# Substitutions in a minibinder against glucosamine-6-phosphate deaminase

The target was a bacterial glucosamine-6-phosphate deaminase: MPISLNTRSRIKSLTLCADAEQASVYAAHKIADIIKDRQNAGKQAVLGLATGITPISIYKELVRLHKNESLSFQNVITFNLDEYYPICPNNDQSYTYFMHNYLFGQIDIAPQNIHIPHTDCSLEEVDDYCKDYEAKIRSYGGLDLQLLGIGRNGHIGFNEPGSRFDSITRLVELHELTRRDAETSFGSLDNVPRQAISVGIDTICQAKKILLVALGARKSEIIHKALNTSISEDLPASFLQNFPQVEYVLDSDAAALIEK

The starting design was a 90-residue minibinder: GLEELRREYFERIARELEELEREAGGGGEARRARRRLKRDLWDQAIAQVFQRVNRTREDNEDGEISEEEFRRIVREVMRLVERAVEEFRR

A model of the two together, with the target as the first chain:
């Protein structure tokens, strides 16, 4: 699609931080502000959450705010973007384990308010399960904020290159690069699952606020492409270009290829 | 060590919840309801164990948790699971 639209509707909100720690603290405080604003209004905060290396420092700061500055998560409802399929939740490489280890086990979120895709369903049941996951998000009025990282191939969640803009939560095949990136954690490539359940791009883009965080020089090329190339199913993060509620939070290394 | 013990108890929780799913009776809707309950209870059991273990470690001077403390936490969580299963059967 050629870039000929109203420039205001295409203005990207970029927050450039000096380093990864400052970017992580900034992102955590944006999340904390939404939680507190919703609490002050007597409402729940519905958060879409991500896994991977990028969120670790963000969750560490949220935990610090909880323990040292009295941030409560009692009004928080969470929905994770994805989970390997199949994987046992007690596998220490599952995103279920990741989230409890880095965030949920260290804060006061109510256990019944935590939603991570379950992947013990059969292939015959997975479509209905994914519809139920979508319906649960809608039952809370949708996502107040979606936290995103970005993969080296431009994926968001496990929406790999080729994902349609109108995709919803569904079973996906993992890209070879994505599986190779997980190989060390699983011990061998053969141990890495070939599929995942992922929240879709359409669902992500309906969030009231979207916070995409990218840290480090390894992200500079994909961030440059995601912001500057034509919107394409071959680069899922490029779909975010048209959504004014998206804020990109970058450290200086990730932003190295962005013109000022 | 504690990681091996944790895996052992999570496997026990999983086995108890699998028995719930295998219960006889009802049509496809009843089986789907049991599967949803299993998923919800598993999620709650995991969260409860992590939260209680971390709270206990924070309360202890050495930041650690003993085998007996961990077993107590698992017993408490299993009682919650069993109560929820009993309520569903009514």
């Amino acid at each position: 699609m050629p870039i000929s639209l109203n420039t205001r509707s295409r203005i990207k909100s970029l927050t450039l931080c000096a380093d990864a720690e400052q970017a992580s603290v900034y992102a955590a405080h944006k999340i904390a502000d939404i939680i507190k604003d919703r609490q002050n209004a007597g409402k729940q905060a519905v958060l879409g959450l991500a896994t991977g290396i990028t969120p670790i420092s963000i969750y560490k700061e949220l935990v610090r705010l909880h323990k040292n500055e009295s941030l409560s998560f009692q009004n928080v409802i969470t929905f994770n973007l994805d989970e390997y399929y199949p994987i046992c939740p007690n596998n220490d490489q599952s995103y279920t384990y990741f989230m409890h280890n880095y965030l949920f086990g260290q804060i006061d979120i109510a256990p019944q308010n935590i939603h991570i895709p379950h992947t013990d369903c059969s292939l015959e049941e997975v479509d209905d399960y994914c519809k139920d996951y979508e319906a649960k998000i809608r039952s809370y009025g949708g996502l107040d904020l979606q936290l995103l990282g970005i993969g080296r191939n431009g994926h968001i969640g496990f929406n790999e290159p080729g994902s349609r803009f109108d995709s919803i939560t569904r079973l996906v095949e993992l890209h070879e690069l994505t599986r190779r990136d997980a190989e060390t954690s699983f011990g061998s490539l053969d141990n890495v699952p070939r599929q995942a359940i992922s929240v879709g791009i359409d669902t992500i883009c309906q969030a009231k606020k979207i916070l995409l965080v990218a840290l480090g020089a390894r992200k500079s090329e994909i961030i440059h492409k995601a912001l500057n190339t034509s919107i394409s199913e071959d680069l899922p993060a490029s779909f975010l270009q048209n959504f004014p509620q998206v804020e990109y939070v970058l450290d200086s290394d990730a932003a190295a290829l962005i013109e000022k | 060590g504690l990681e091996e013990l944790r895996r052992e108890y999570f496997e026990r929780i999983a086995r108890e919840l699998e028995e719930l799913e295998r219960e006889a009776g009802g049509g496809g809707e009843a089986r789907r309801a049991r599967r949803r309950l299993k998923r919800d209870l598993w999620d709650q059991a995991i969260a409860q164990v992590f939260q209680r273990v971390n709270r206990t470690r924070e309360d202890n001077e050495d930041g650690e948790i003993s085998e007996e403390e961990f077993r107590r936490i698992v017993r408490e969580v299993m009682r919650l699971v069993e109560r929820a299963v009993e309520e569903f059967r009514r």

Every structure and binding outcome described here was predicted by computation rather than measured.

## The site

The target offered a helical surface bearing Y97, H100, N101, F104 and G105, bordered by loops carrying P89, N90, P111 and H118. The acidic target residues D120 and E125 lay toward one end.

The starting binder met this site mainly through helix 2. Its R35, K38 and R39 faced the acidic end, its W42, I46, A47 and F50 rested against the target's proline and aromatic rings, and its Q51 and N54 hydrogen-bonded to the target backbone. Each variant was made from the best design so far, called the parent, and compared with it.

## G to S at position 1

By the model's reckoning, G to S at position 1 gave a stronger binder than the parent. Neither residue made a lasting target contact from this terminal loop, and elsewhere binder R6 stopped packing against target Y97. The contacts did not explain the gain. The serine was carried forward.

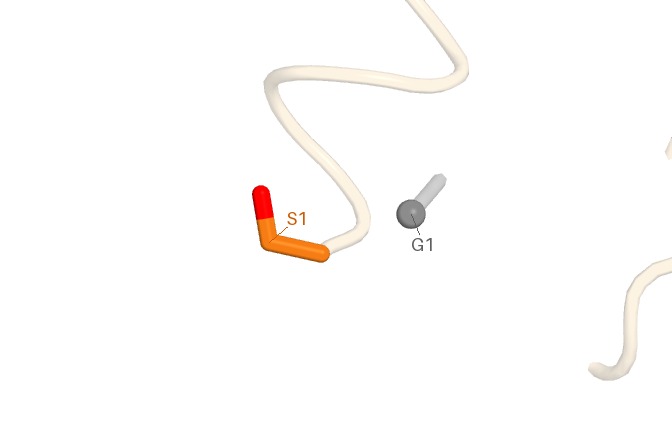
G to S at position 1, with old in gray and new in orange; target residues, blue in close-ups, were too distant to be drawn. Only one of the repeated predictions is pictured each time, with dashes for its possible hydrogen bonds; the text counts only contacts that most of the models share.

## K to Q at position 38 and F to L at position 50

With K to Q at position 38 and F to L at position 50, both in helix 2, predicted binding was strongly disfavored. In the parent, K38 had only grazed target D120, while F50 had packed against target Y97 and H100.

The variant could not be placed reliably on the target, so its contacts were unknown. Losing a positive charge near an acid, or an aromatic ring among other rings, could each have been costly. The parent was kept.

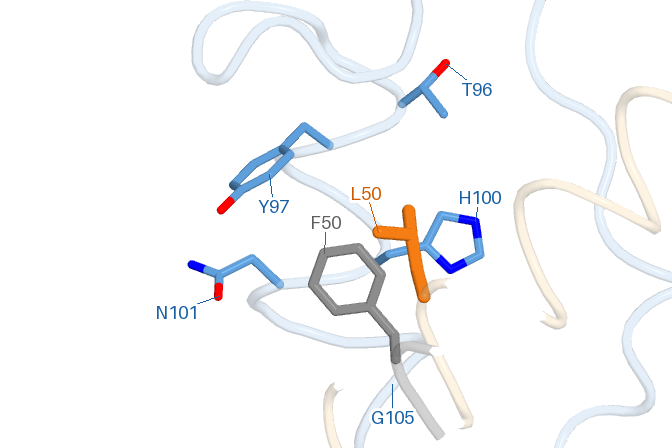
F to L at position 50, with target T96, Y97, H100, N101 and G105.

## F to I at position 10

F to I at position 10 left predicted binding about the same. Like phenylalanine, isoleucine packed against target N90 from helix 1, suggesting that this contact did not require a ring. The substitution was not adopted.

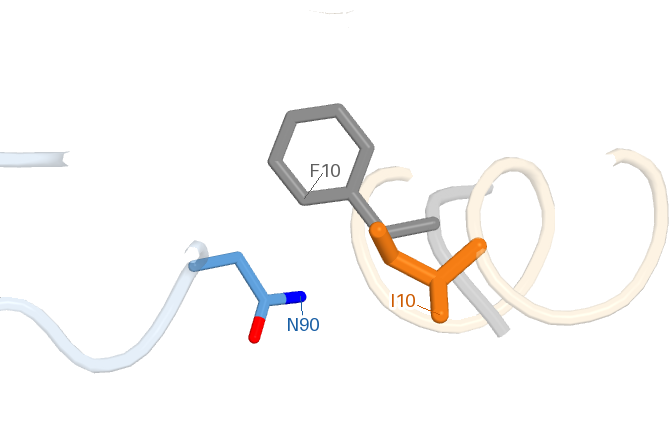
F to I at position 10 beside target N90, with the old binder laid onto the new pose.

## F to L at position 10

F to L at position 10 had a favorable effect on computed binding. Leucine only brushed target N90, where phenylalanine had packed against it, and binder E21 came near the similarly charged target D120.

Neither change accounted for an improvement. Leucine generally suits a helix better than phenylalanine or the beta-branched isoleucine, so the benefit may have arisen within the binder. This variant became the parent.

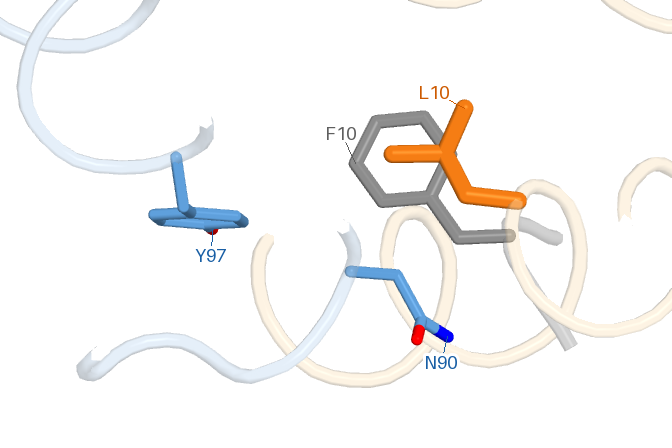
F to L at position 10, with target N90 and Y97.

## Q to E at position 48, R to M at position 57 and R to E at position 75

The variant combining Q to E at position 48, R to M at position 57 and R to E at position 75 was predicted to bind more tightly than the parent. Binder residue 48, in helix 2, skimmed target P111 before and after. Positions 57 in helix 2 and 75 in helix 3 had no consistent target contact in either design.

The binder became more negative, but the contacts offered no explanation, and no single substitution could be credited. All three were retained.

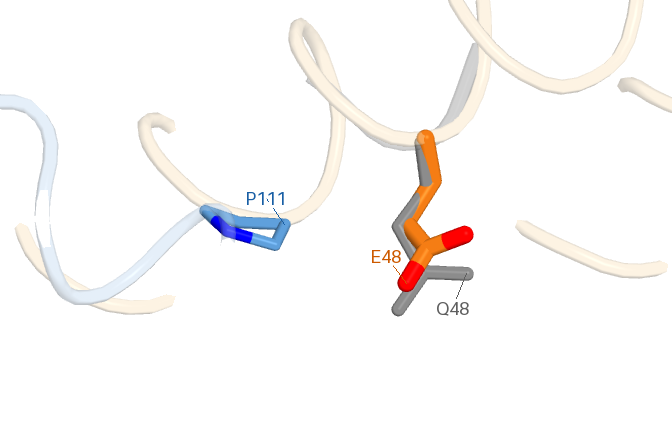
Q to E at position 48, with target P111.

## Q to Y at position 44

Against the parent, Q to Y at position 44 roughly tied on predicted affinity. Tyrosine can stack against proline, but from this helix 2 position it touched target P111 only lightly, as glutamine had. The parent stayed unchanged.

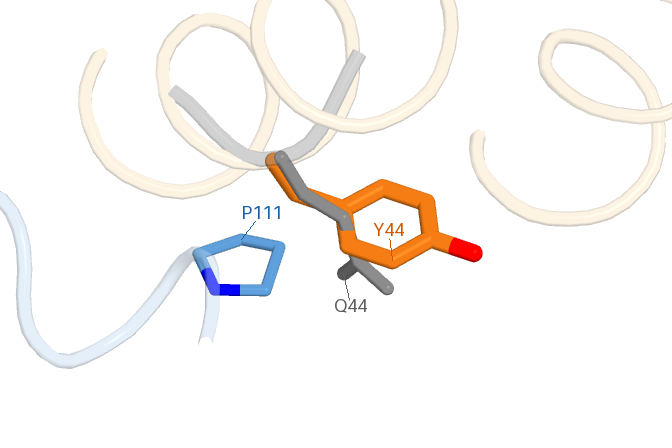
Q to Y at position 44, with target P111.

## R to D at position 39, I to L at position 46 and A to Q at position 47

By the model's reckoning, R to D at position 39, I to L at position 46 and A to Q at position 47 together made a far weaker binder. In the parent's helix 2, R39 had lain against target H118 and Y129 and formed a salt bridge with target D120. Binder I46 had rested on target H100, and binder A47 on target P111.

No dependable pose emerged. Aspartate might have been repelled by target D120, leucine might have fitted differently, or glutamine might have crowded the interface. These possibilities could not be separated, and the variant was dropped.

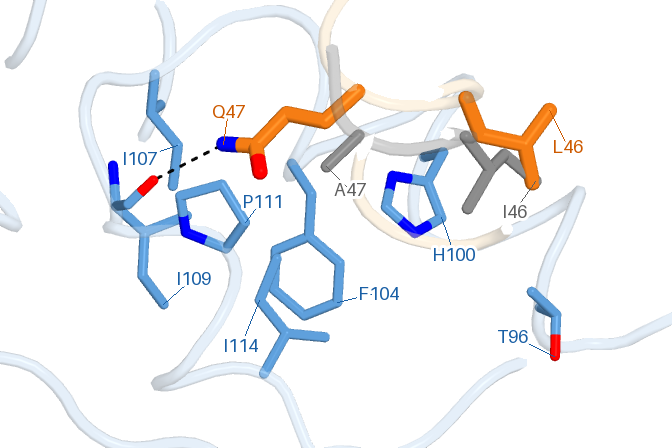
A to Q at position 47 and I to L at position 46, with target residues including H100, F104 and P111.

## E to D at position 11, R to L at position 39 and I to K at position 46

With E to D at position 11, R to L at position 39 and I to K at position 46, the modelled interaction was heavily disfavored. Binder E11, in helix 1, had made only glancing contact with target N90. Binder R39 had engaged target H118, D120 and Y129, and binder I46 had covered target H100.

The new arrangement was too uncertain to read. Removing a salt bridge and putting a charge into a packed position were both plausible causes. None of the substitutions was kept.

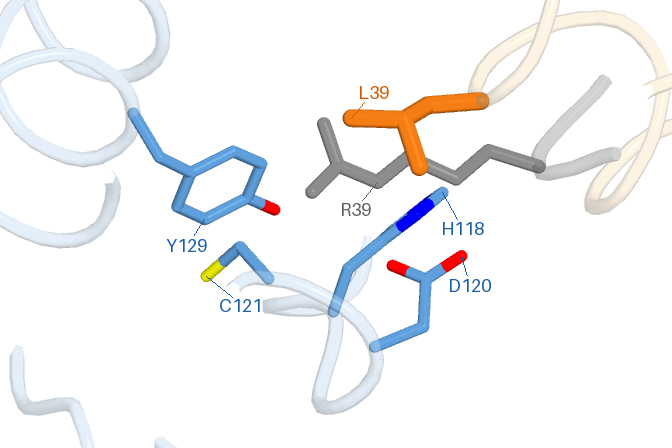
R to L at position 39, with target H118, D120, C121 and Y129.

## A to K at position 47

A to K at position 47 badly hurt predicted binding. Alanine's methyl group had sat against target P111, and with lysine there was no trustworthy pose. The space probably could not accommodate a long, polar side chain, which would also fit the earlier variant containing glutamine here. Alanine stayed.

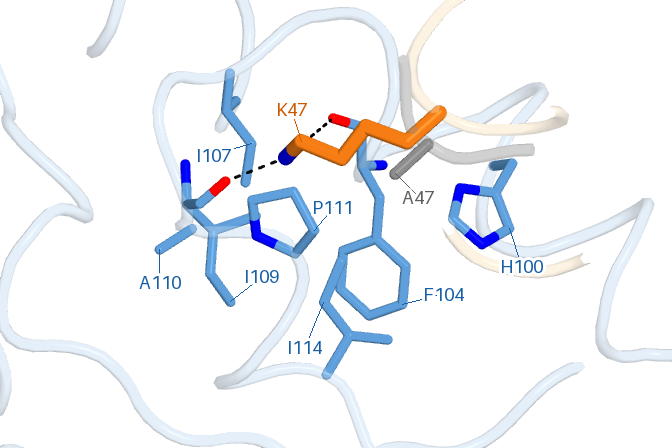
A to K at position 47, with target residues including F104, I109, P111 and I114.

## R to H at position 7

R to H at position 7 had essentially no effect on computed binding. This helix 1 residue exchanged a salt bridge with target D92 for a hydrogen bond and packing with target N90. The trade appeared about even, and the parent was retained.

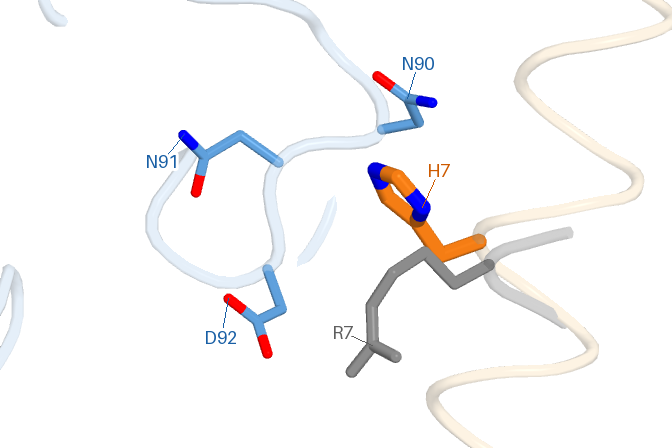
R to H at position 7, with target N90, N91 and D92.

## K to F at position 38

The variant with K to F at position 38 was predicted to bind far less tightly than the parent. Lysine had formed a salt bridge with target D120, whereas phenylalanine found no stable partner. Binder R39 also lost its bridge to that aspartate, and binder W42 came away from target N90.

New salt bridges joined binder R36 to target D132 and binder D40 to target K136, while binder E3 approached the like-charged target D92. Replacing the lysine seemed to unsettle neighboring contacts beyond what the new bridges could repay. The variant was discarded.

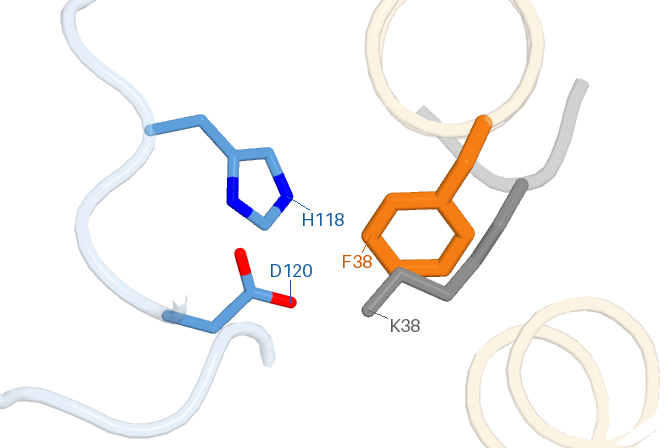
K to F at position 38, with target H118 and D120.

## F to T at position 50

Against the parent, F to T at position 50 lost heavily on predicted affinity. Phenylalanine had spanned target Y97, H100 and N101, and the threonine variant could not be positioned with confidence. A small, polar side chain probably could not cover that surface. The earlier leucine variant was also consistent with a need for the ring, although it carried a second substitution. Phenylalanine remained.

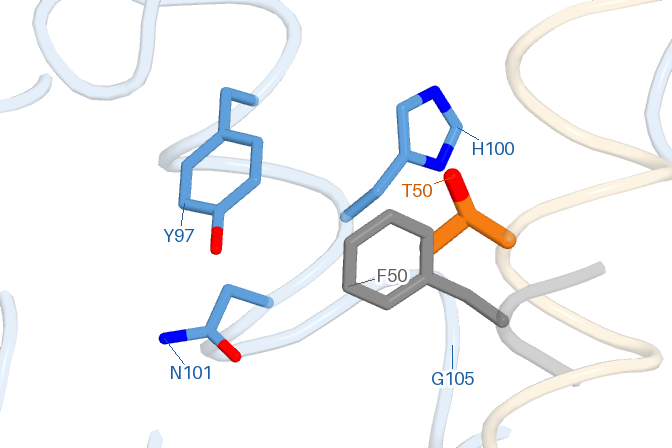
F to T at position 50, with target Y97, H100, N101 and G105.

## R to W at position 39 and D to E at position 43

By the model's reckoning, R to W at position 39 with D to E at position 43 gave about as good a binder as the parent. Tryptophan lacked arginine's bridge to target D120 but still packed against target H118 and Y129. It also reached target E125, D128 and D132, hydrogen-bonding to E125. One turn along helix 2, binder residue 43 traded its hydrogen bond to target H118 for one to target Y129 and a salt bridge with target K136.

The pose shifted. Binder R7 and K38 lost their salt bridges, and binder L10 took over from binder W42 against target P89. New contacts apparently offset the losses, so the bridges to target D120 were not indispensable in every pose. The parent was kept.

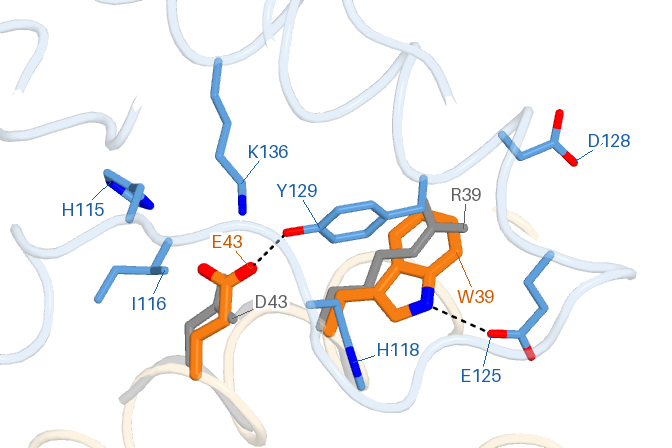
R to W at position 39 and D to E at position 43 near target H118, E125, Y129 and K136, with the old binder laid onto the new pose.

## L to F at position 20 and Q to Y at position 44

With L to F at position 20 and Q to Y at position 44, predicted binding was favored. Binder residue 20, in helix 1, had no persistent target contact before or after, and binder residue 44 still only grazed target P111.

Tyrosine alone had tied with this same parent, which pointed to F20, either by itself or together with Y44. The contacts did not reveal why. Both substitutions were carried forward.

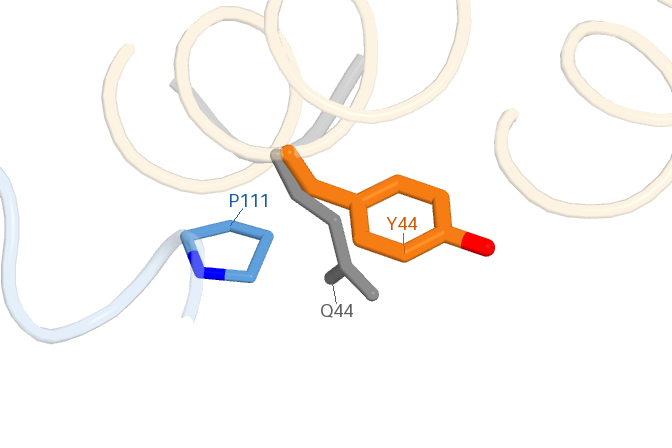
Q to Y at position 44, shown beside target P111.

## The final design

The best design overall was: SLEELRREYLERIARELEEFEREAGGGGEARRARRRLKRDLWDYAIAEVFQRVNRTMEDNEDGEISEEEFRRIVEEVMRLVERAVEEFRR

It carried S1, L10, F20, Y44, E48, M57 and E75. It was predicted to bind far better than the start, with a confidently modelled interface.

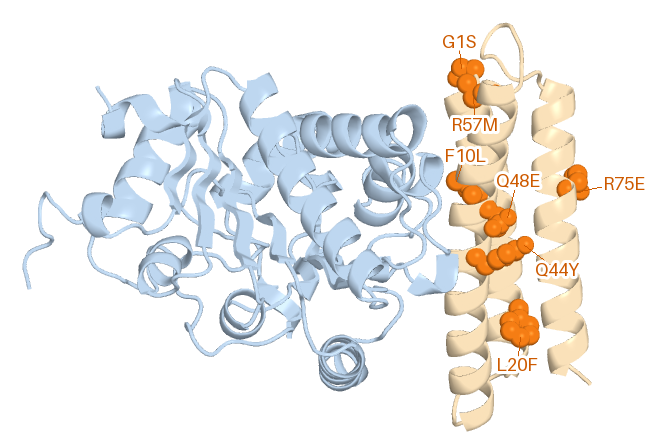
The final complex, with the target pale blue, the binder pale orange and side chains that differ from the start as orange spheres.

## What this target wants from a binder

The predictions favored preserving the binding face of helix 2. The clearest preferences were for lysine at binder position 38 beside target D120, a small residue at 47 against target P111, and an aromatic ring at 50 across target Y97, H100 and N101. Position 39 accepted arginine or, with E43 and a shifted pose, tryptophan, suggesting a preference for a large side chain with a flat surface.

Other binder contacts persisted without being tested singly: hydrophobic packing by W42 and I46, a hydrogen bond from D43 to target H118, and hydrogen bonds from Q51 and N54 to the target backbone. Binder R35 and E58 formed flanking salt bridges with target E125 and K67, respectively.

The predictions argued against phenylalanine at binder position 38, lysine at 47 and threonine at 50, and against the combinations that changed 39 and 46 together. The predicted gains all came from substitutions at the edge of the interface or away from it.